# Changing a minibinder against a bacterial nucleotidyltransferase family protein

The target is a bacterial nucleotidyltransferase family protein.

Target sequence: MITDQQKEIVLKHLKPLHPFKVGIFGSYARGENSCQSDLDILVSLDYSKRISLLDLIGVEQDISDELGIKVDLVTEKSLSPLIRPYVEQDINYIFK

Starting binder: SDEDEEFKESMLSLLKILLKAGDWSPDIRDRMRKVNDGLKKDEDDDDEVEDVLDILYDALKGKDRELYFMVREVARLLYRRKRRRRKRQ

Co-folded model of the target and the binder:
């Protein structure tokens, strides 16, 4: 699980992308995380404005740098059908 | 630097795989060749590399997981390279 301060850091860096939902999934959402675990973040974006790959990578790296945790920032559009049910089972929305 | 060489080799490896594939439009194929040739001559343009990666990211998401992963890893290397180059100014 992540702390309220960590949630604020995540949301601060995501704000320029104007997400309408942000959730945590994977080991951090299940309470199974270790110091080696990636922080898996699902972001739901309104693509009315263009968002490039490097826009996403930059935010991912900035969150990772501030938290000291490896971050994997995933958009809903990039979820494969194979993993979507598992993500939806685990998801803990920190912003809606 | 070592990270700059890792970027170059990773991007060239990715392009080698993708240029063998038959399903790209002529425009995208030409852009990939230009980036490939530029990297080999150390004459690459970071903005053109970024544009090609963005096109590939959109084309591969939800389809080919290995190539999608490769595109994202190369993009991380490019982001760090662009940050290093800004510092030199």
């Amino acid at each position: 699980m992540i702390t309220d301060q960590q949630k604020e850091i995540v949301l601060k860096h995501l704000k320029p992308l104007h997400p309408f939902k942000v959730g945590i999934f994977g080991s951090y959402a299940r309470g199974e995380n270790s110091c080696q675990s990636d922080l898996d973040i699902l972001v739901s974006l309104d693509y009315s404005k263009r968002i490039s790959l490097l826009d996403l990578i930059g935010v991912e790296q900035d969150i990772s740098d501030e938290l000291g945790i490896k971050v994997d920032l995933v958009t809903e559009k990039s979820l494969s059908p194979l993993i979507r049910p598992y993500v939806e089972q685990d998801i803990n929305y920190i912003f809606k | 630097s070592d990270e700059d060489e890792e970027f170059k080799e990773s991007m060239l490896s990715l392009l080698k795989i993708l240029l063998k594939a038959g399903d790209w439009s002529p425009d995208i194929r030409d852009r990939m060749r230009k980036v490939n040739d530029g990297l080999k001559k150390d004459e690459d343009d970071d903005d053109e590399v970024e544009d090609v990666l963005d096109i590939l990211y959109d084309a591969l998401k939800g389809k080919d997981r290995e190539l999608y992963f490769m595109v994202r890893e190369v993009a991380r290397l490019l982001y760090r390279r662009k940050r290093r180059r800004r510092k030199r100014q």

Every structure and outcome here is computed, and none comes from a binding measurement.

## V71→M, Y79→S and R80→H

Problem: How do V71→M, Y79→S and R80→H, all in binder helix 4, affect the starting design, our first reference?

Solution: The candidate falls far behind in the prediction, with no reliable placement on the target. Binder Y79 covered target I57, G58 and Q61, while V71 and R80 only grazed the surface, so the lost ring is the likeliest cause.

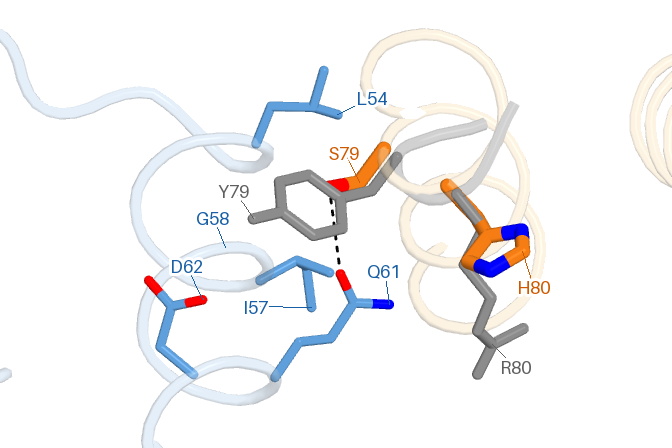
Y79→S and R80→H near target I57, G58 and Q61, with old side chains gray, new ones orange and target residues blue. Here and below, any dashes link polar atoms that lie close in one sampled model; only those that persist from model to model count as bonds in the text.

## E50→S and R72→Y

Problem: What follows from E50→S in binder helix 3 and R72→Y in helix 4?

Solution: Computed binding goes down. Tyrosine keeps the hydrogen bond to the backbone of target L73 and lies against L53 and I57, but cannot form arginine's salt bridges to target E60 and D72. Binder positions 50 and 78 also loosen their hold on target L54, so either change may contribute.

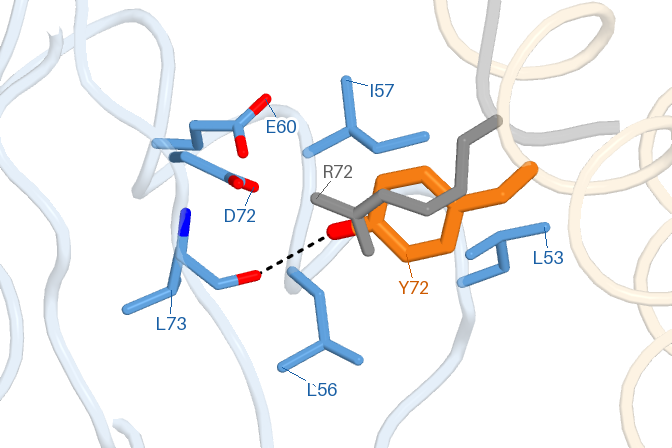
R72→Y beside target L53, I57, E60, D72 and L73.

## L78→E

Problem: How does L78→E in binder helix 4 fare?

Solution: It ranks far lower in the prediction. Leucine rested against target L54, which glutamate scarcely reaches. A charged group is probably a poor partner for this hydrophobic spot.

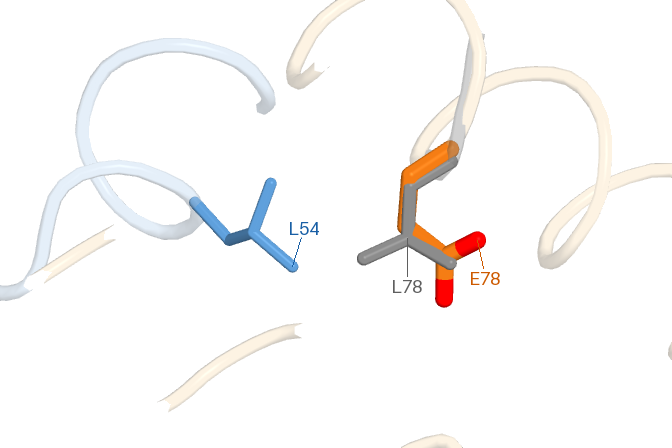
L78→E beside target L54.

## K20→A and Y57→H

Problem: What do K20→A in binder helix 1 and Y57→H in helix 3 do?

Solution: Computed binding stays about level. Position 20 has no lasting target contact either way. Histidine keeps tyrosine's contact with target L53 but loses L56. Binder R83 gains a salt bridge to target D62, while binder R72 loses its bridge to target D72.

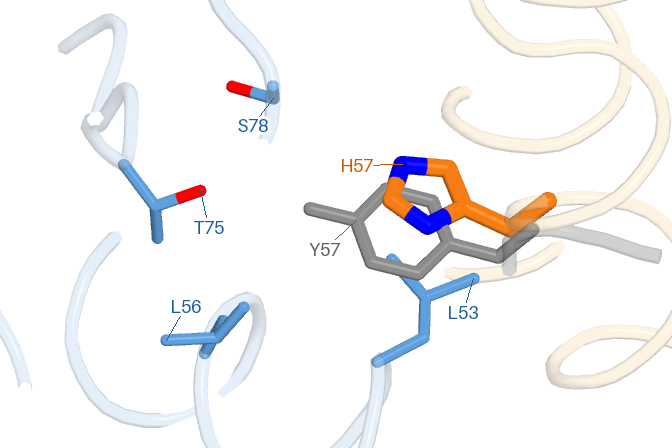
Y57→H near target L53 and L56.

## E50→Q and Y79→A

Problem: How does the binder respond to E50→Q and Y79→A?

Solution: It underperforms severely in silico, and no dependable complex emerges. Glutamine is close to glutamate in size, whereas alanine removes the ring covering target I57, G58 and Q61. Suspicion again falls on binder Y79, though it is not changed alone.

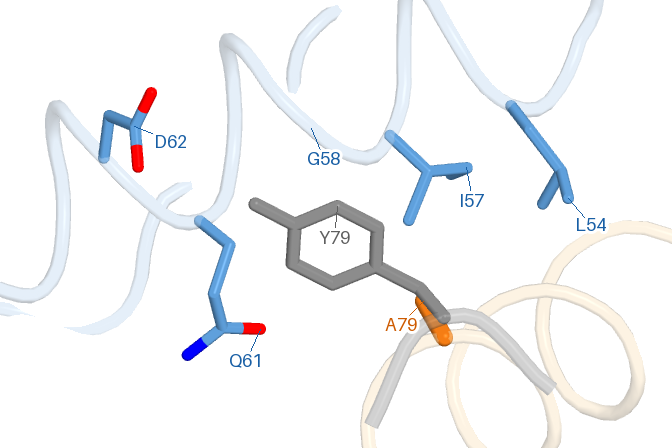
Y79→A near target I57, G58 and Q61.

## D54→R and R80→H

Problem: What is the effect of D54→R in binder helix 3 with R80→H?

Solution: The candidate ranks far lower, and the model cannot place it with confidence. Binder D54 paired with target R50, touched S52 and hydrogen-bonded to the backbone of L53. Arginine would oppose R50's charge and cannot accept that bond, a plausible cause, although R80→H may share the blame.

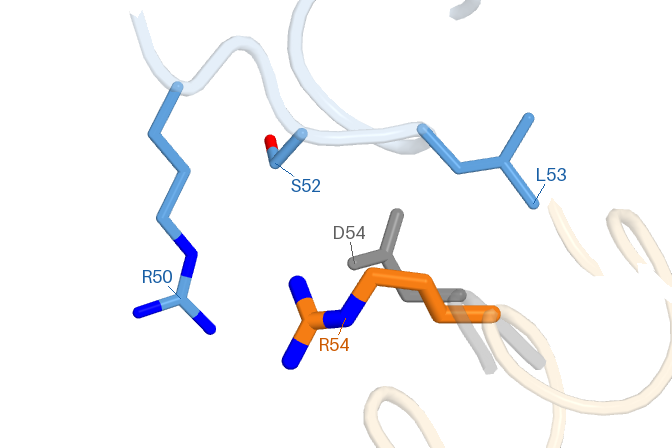
D54→R near target R50, S52 and L53.

## A75→V and R76→V

Problem: Where do A75→V and R76→V in binder helix 4 leave the design?

Solution: The modelled interaction gets weaker. Binder V75 reaches target L54 and I57 as well as L53, but V76 trades contact with I57 and a salt bridge to E60 for contact with Q61. Binder R72 also loses its bonds to target D72 and L73. The added packing apparently cannot repay these polar losses.

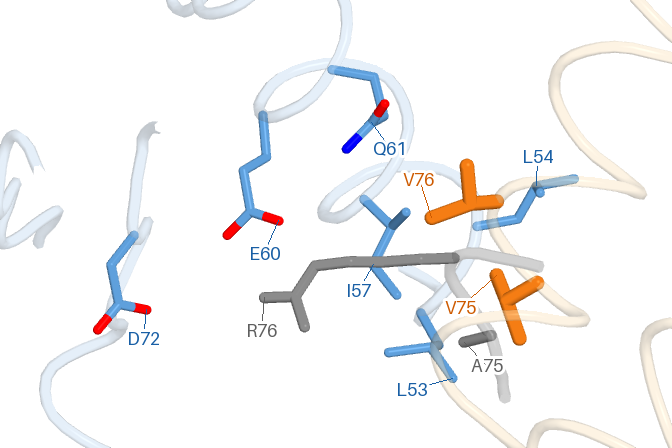
A75→V and R76→V among target L53, L54, I57, E60 and Q61.

## L78→Y and R83→W

Problem: How do L78→Y and R83→W in binder helix 4 compare with the reference?

Solution: Computed binding drops sharply. Tyrosine still meets target L54, but tryptophan gives up arginine's salt bridge to target D65 and finds no stable partner. That loss may matter, as may the extra bulk at binder position 78.

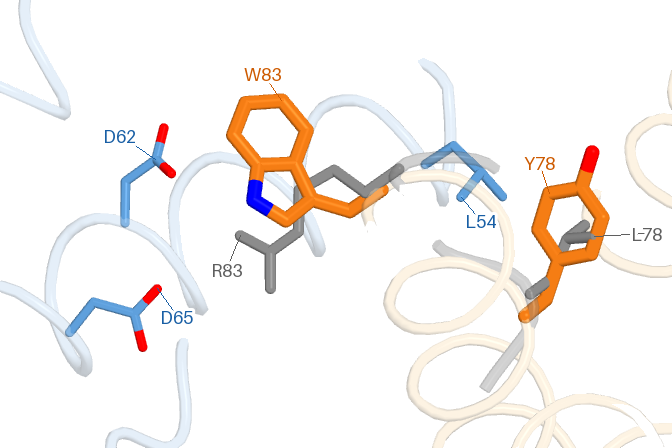
L78→Y and R83→W near target L54, D62 and D65.

## A59→H, L60→M and K61→H

Problem: What comes of A59→H and L60→M in binder helix 3, with K61→H in the following loop?

Solution: The candidate comes out ahead in the prediction and becomes the reference. Positions 59 and 60 make no lasting target contact. Binder H61 keeps lysine's contact with target S78, leans on K77 and hydrogen-bonds to its backbone. Removing a positive charge near K77 may help, but no change is isolated.

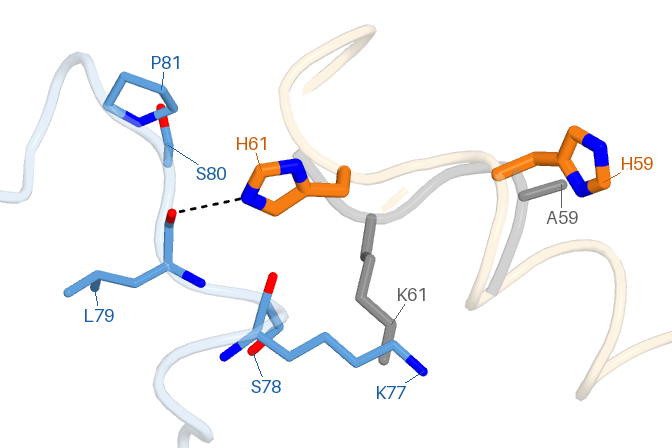
K61→H and A59→H, with target K77 and S78.

## D54→S, Y57→F and R72→N

Problem: How does the new reference take D54→S, Y57→F and R72→N?

Solution: The modelled interaction gets much weaker. Phenylalanine still meets target L53, but serine loses aspartate's contacts with R50, S52 and L53, and asparagine loses arginine's with E60, D72 and L73. Removing both charged anchors probably explains the fall.

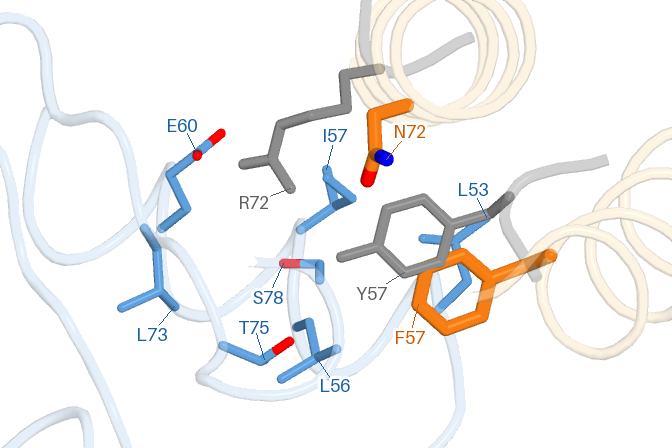
R72→N and Y57→F near target L53, E60 and L73.

## R72→K

Problem: What happens with R72→K alone?

Solution: It outperforms the reference in silico and replaces it. Lysine keeps the salt bridges to target E60 and D72 and the hydrogen bond to the backbone of L73, while binder R80 loses a hydrogen bond to target Q61. These contacts do not explain the gain.

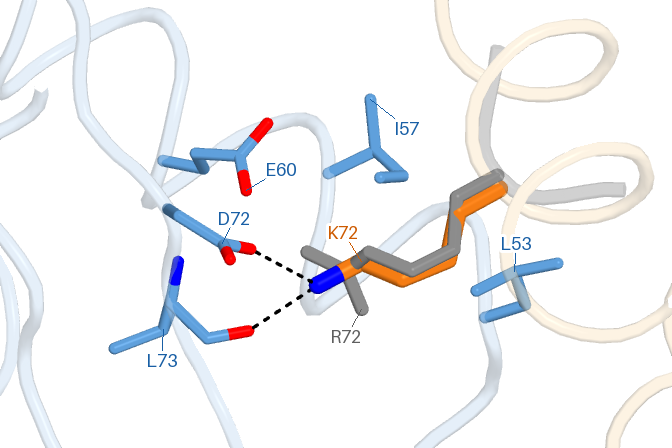
R72→K beside target E60, D72 and L73.

## Y57→H

Problem: What does Y57→H do by itself?

Solution: Computed binding is essentially unchanged, and the reference keeps its tyrosine. The smaller ring again holds target L53 and releases L56, suggesting that the L56 contact contributes little.

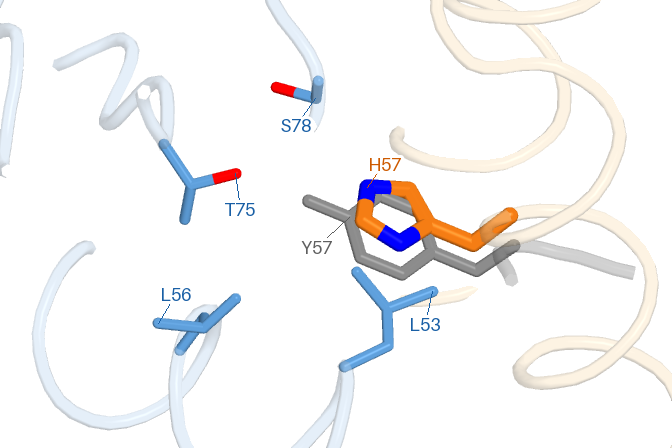
Y57→H near target L53 and L56.

## D58→Q, K72→R and R80→I

Problem: How does D58→Q in binder helix 3 fare with K72→R and R80→I?

Solution: The candidate lands far behind in the prediction. Arginine retains both salt bridges but misses the backbone of target L73. Binder R76 loses its bridge to target D72, and binder Y79 its contact with I57. Reversing the favorable R72→K probably contributes, while the roles of positions 58 and 80, which hardly engage the target, are unclear.

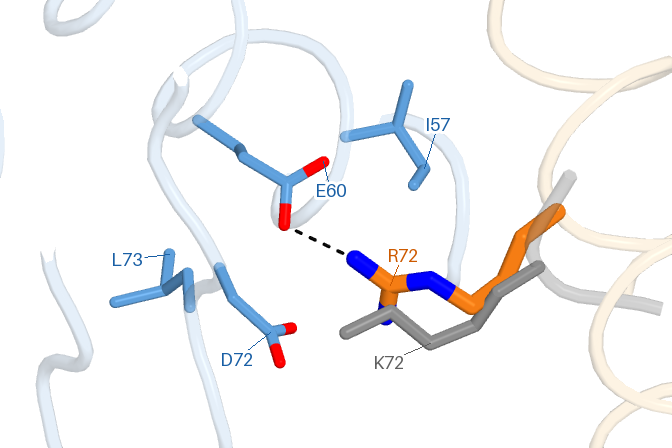
K72→R beside target I57, E60, D72 and L73.

## H61→Y and A75→V

Problem: What results from H61→Y in the binder loop and A75→V?

Solution: Computed binding goes down steeply. Binder Y61 leaves target K77 for F25, V74, L79 and I83, and V75 adds contact with target I57. Despite new hydrogen bonds elsewhere, binder D54 and K72 lose theirs to the backbone of target L53 and L73. The larger side chains may push the binder out of register.

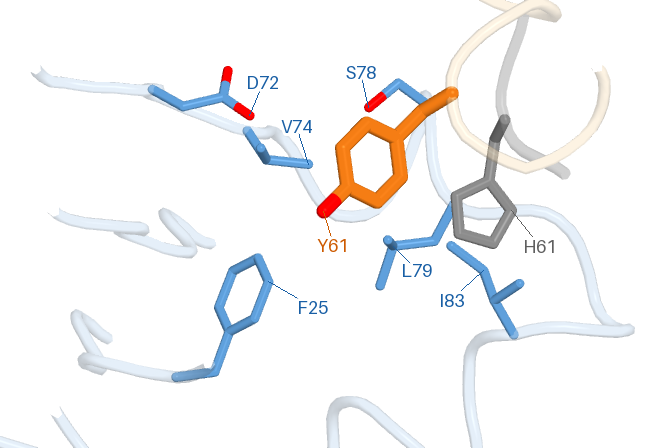
H61→Y near target F25, V74, L79 and I83, with the old binder overlaid on the new pose.

## H61→A and R65→L

Problem: How do H61→A and R65→L in binder helix 4 affect the design?

Solution: The candidate ranks higher in the prediction and becomes the reference. Alanine gives up target K77 and rests on S78, whose backbone now hydrogen-bonds to that of binder G62. Leucine settles against target I83, which arginine only brushed. A closer loop and a hydrophobic match could both contribute.

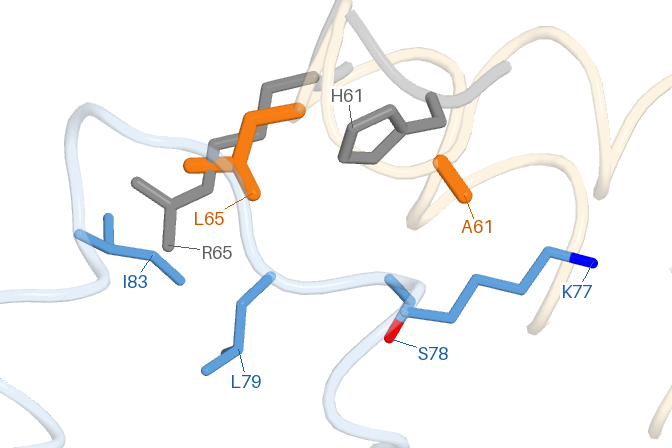
H61→A and R65→L near target K77, S78 and I83.

## K87→A

Problem: What is the effect of K87→A in binder helix 4?

Solution: The modelled interaction holds about steady, and the change is not kept. Neither side chain engages the target. Binder Y57 loses contact with target L56, again at no evident cost.

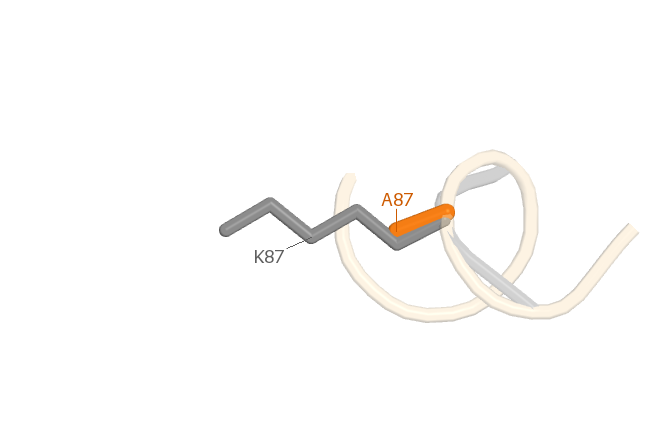
K87→A, with no target residue near enough to draw.

## The resulting design

The best design carries A59→H, L60→M, K61→A, R65→L and R72→K. It ranks far above the start, with a confidently predicted interface.

Final sequence: SDEDEEFKESMLSLLKILLKAGDWSPDIRDRMRKVNDGLKKDEDDDDEVEDVLDILYDHMAGKDLELYFMVKEVARLLYRRKRRRRKRQ

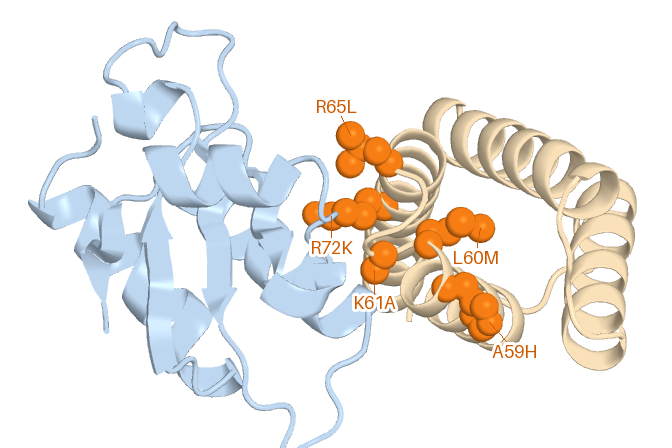
The final complex, with the target pale blue, the binder pale orange and side chains that differ from the start as orange spheres.

## What this target wants

The predictions favor nonpolar cover for target L53, L54 and I57, supplied by binder A75, L78, Y79 and a ring at 57, where tyrosine and histidine do about equally well. Around this they favor complementary charges: binder D54 for target R50, binder K72 and R76 for target E60 and D72, and binder R83 for target D65. At 72, lysine outperforms arginine. Small binder A61 beside target S78 and hydrophobic binder L65 against target I83 are favored together.

They disfavor glutamate at binder position 78. They also argue against shrinking binder Y79, removing the charged anchors, or placing tyrosine at 61 or valine at 75, though that evidence comes from combined changes. Extra packing seems a poor trade when it costs salt bridges or hydrogen bonds to the target's backbone.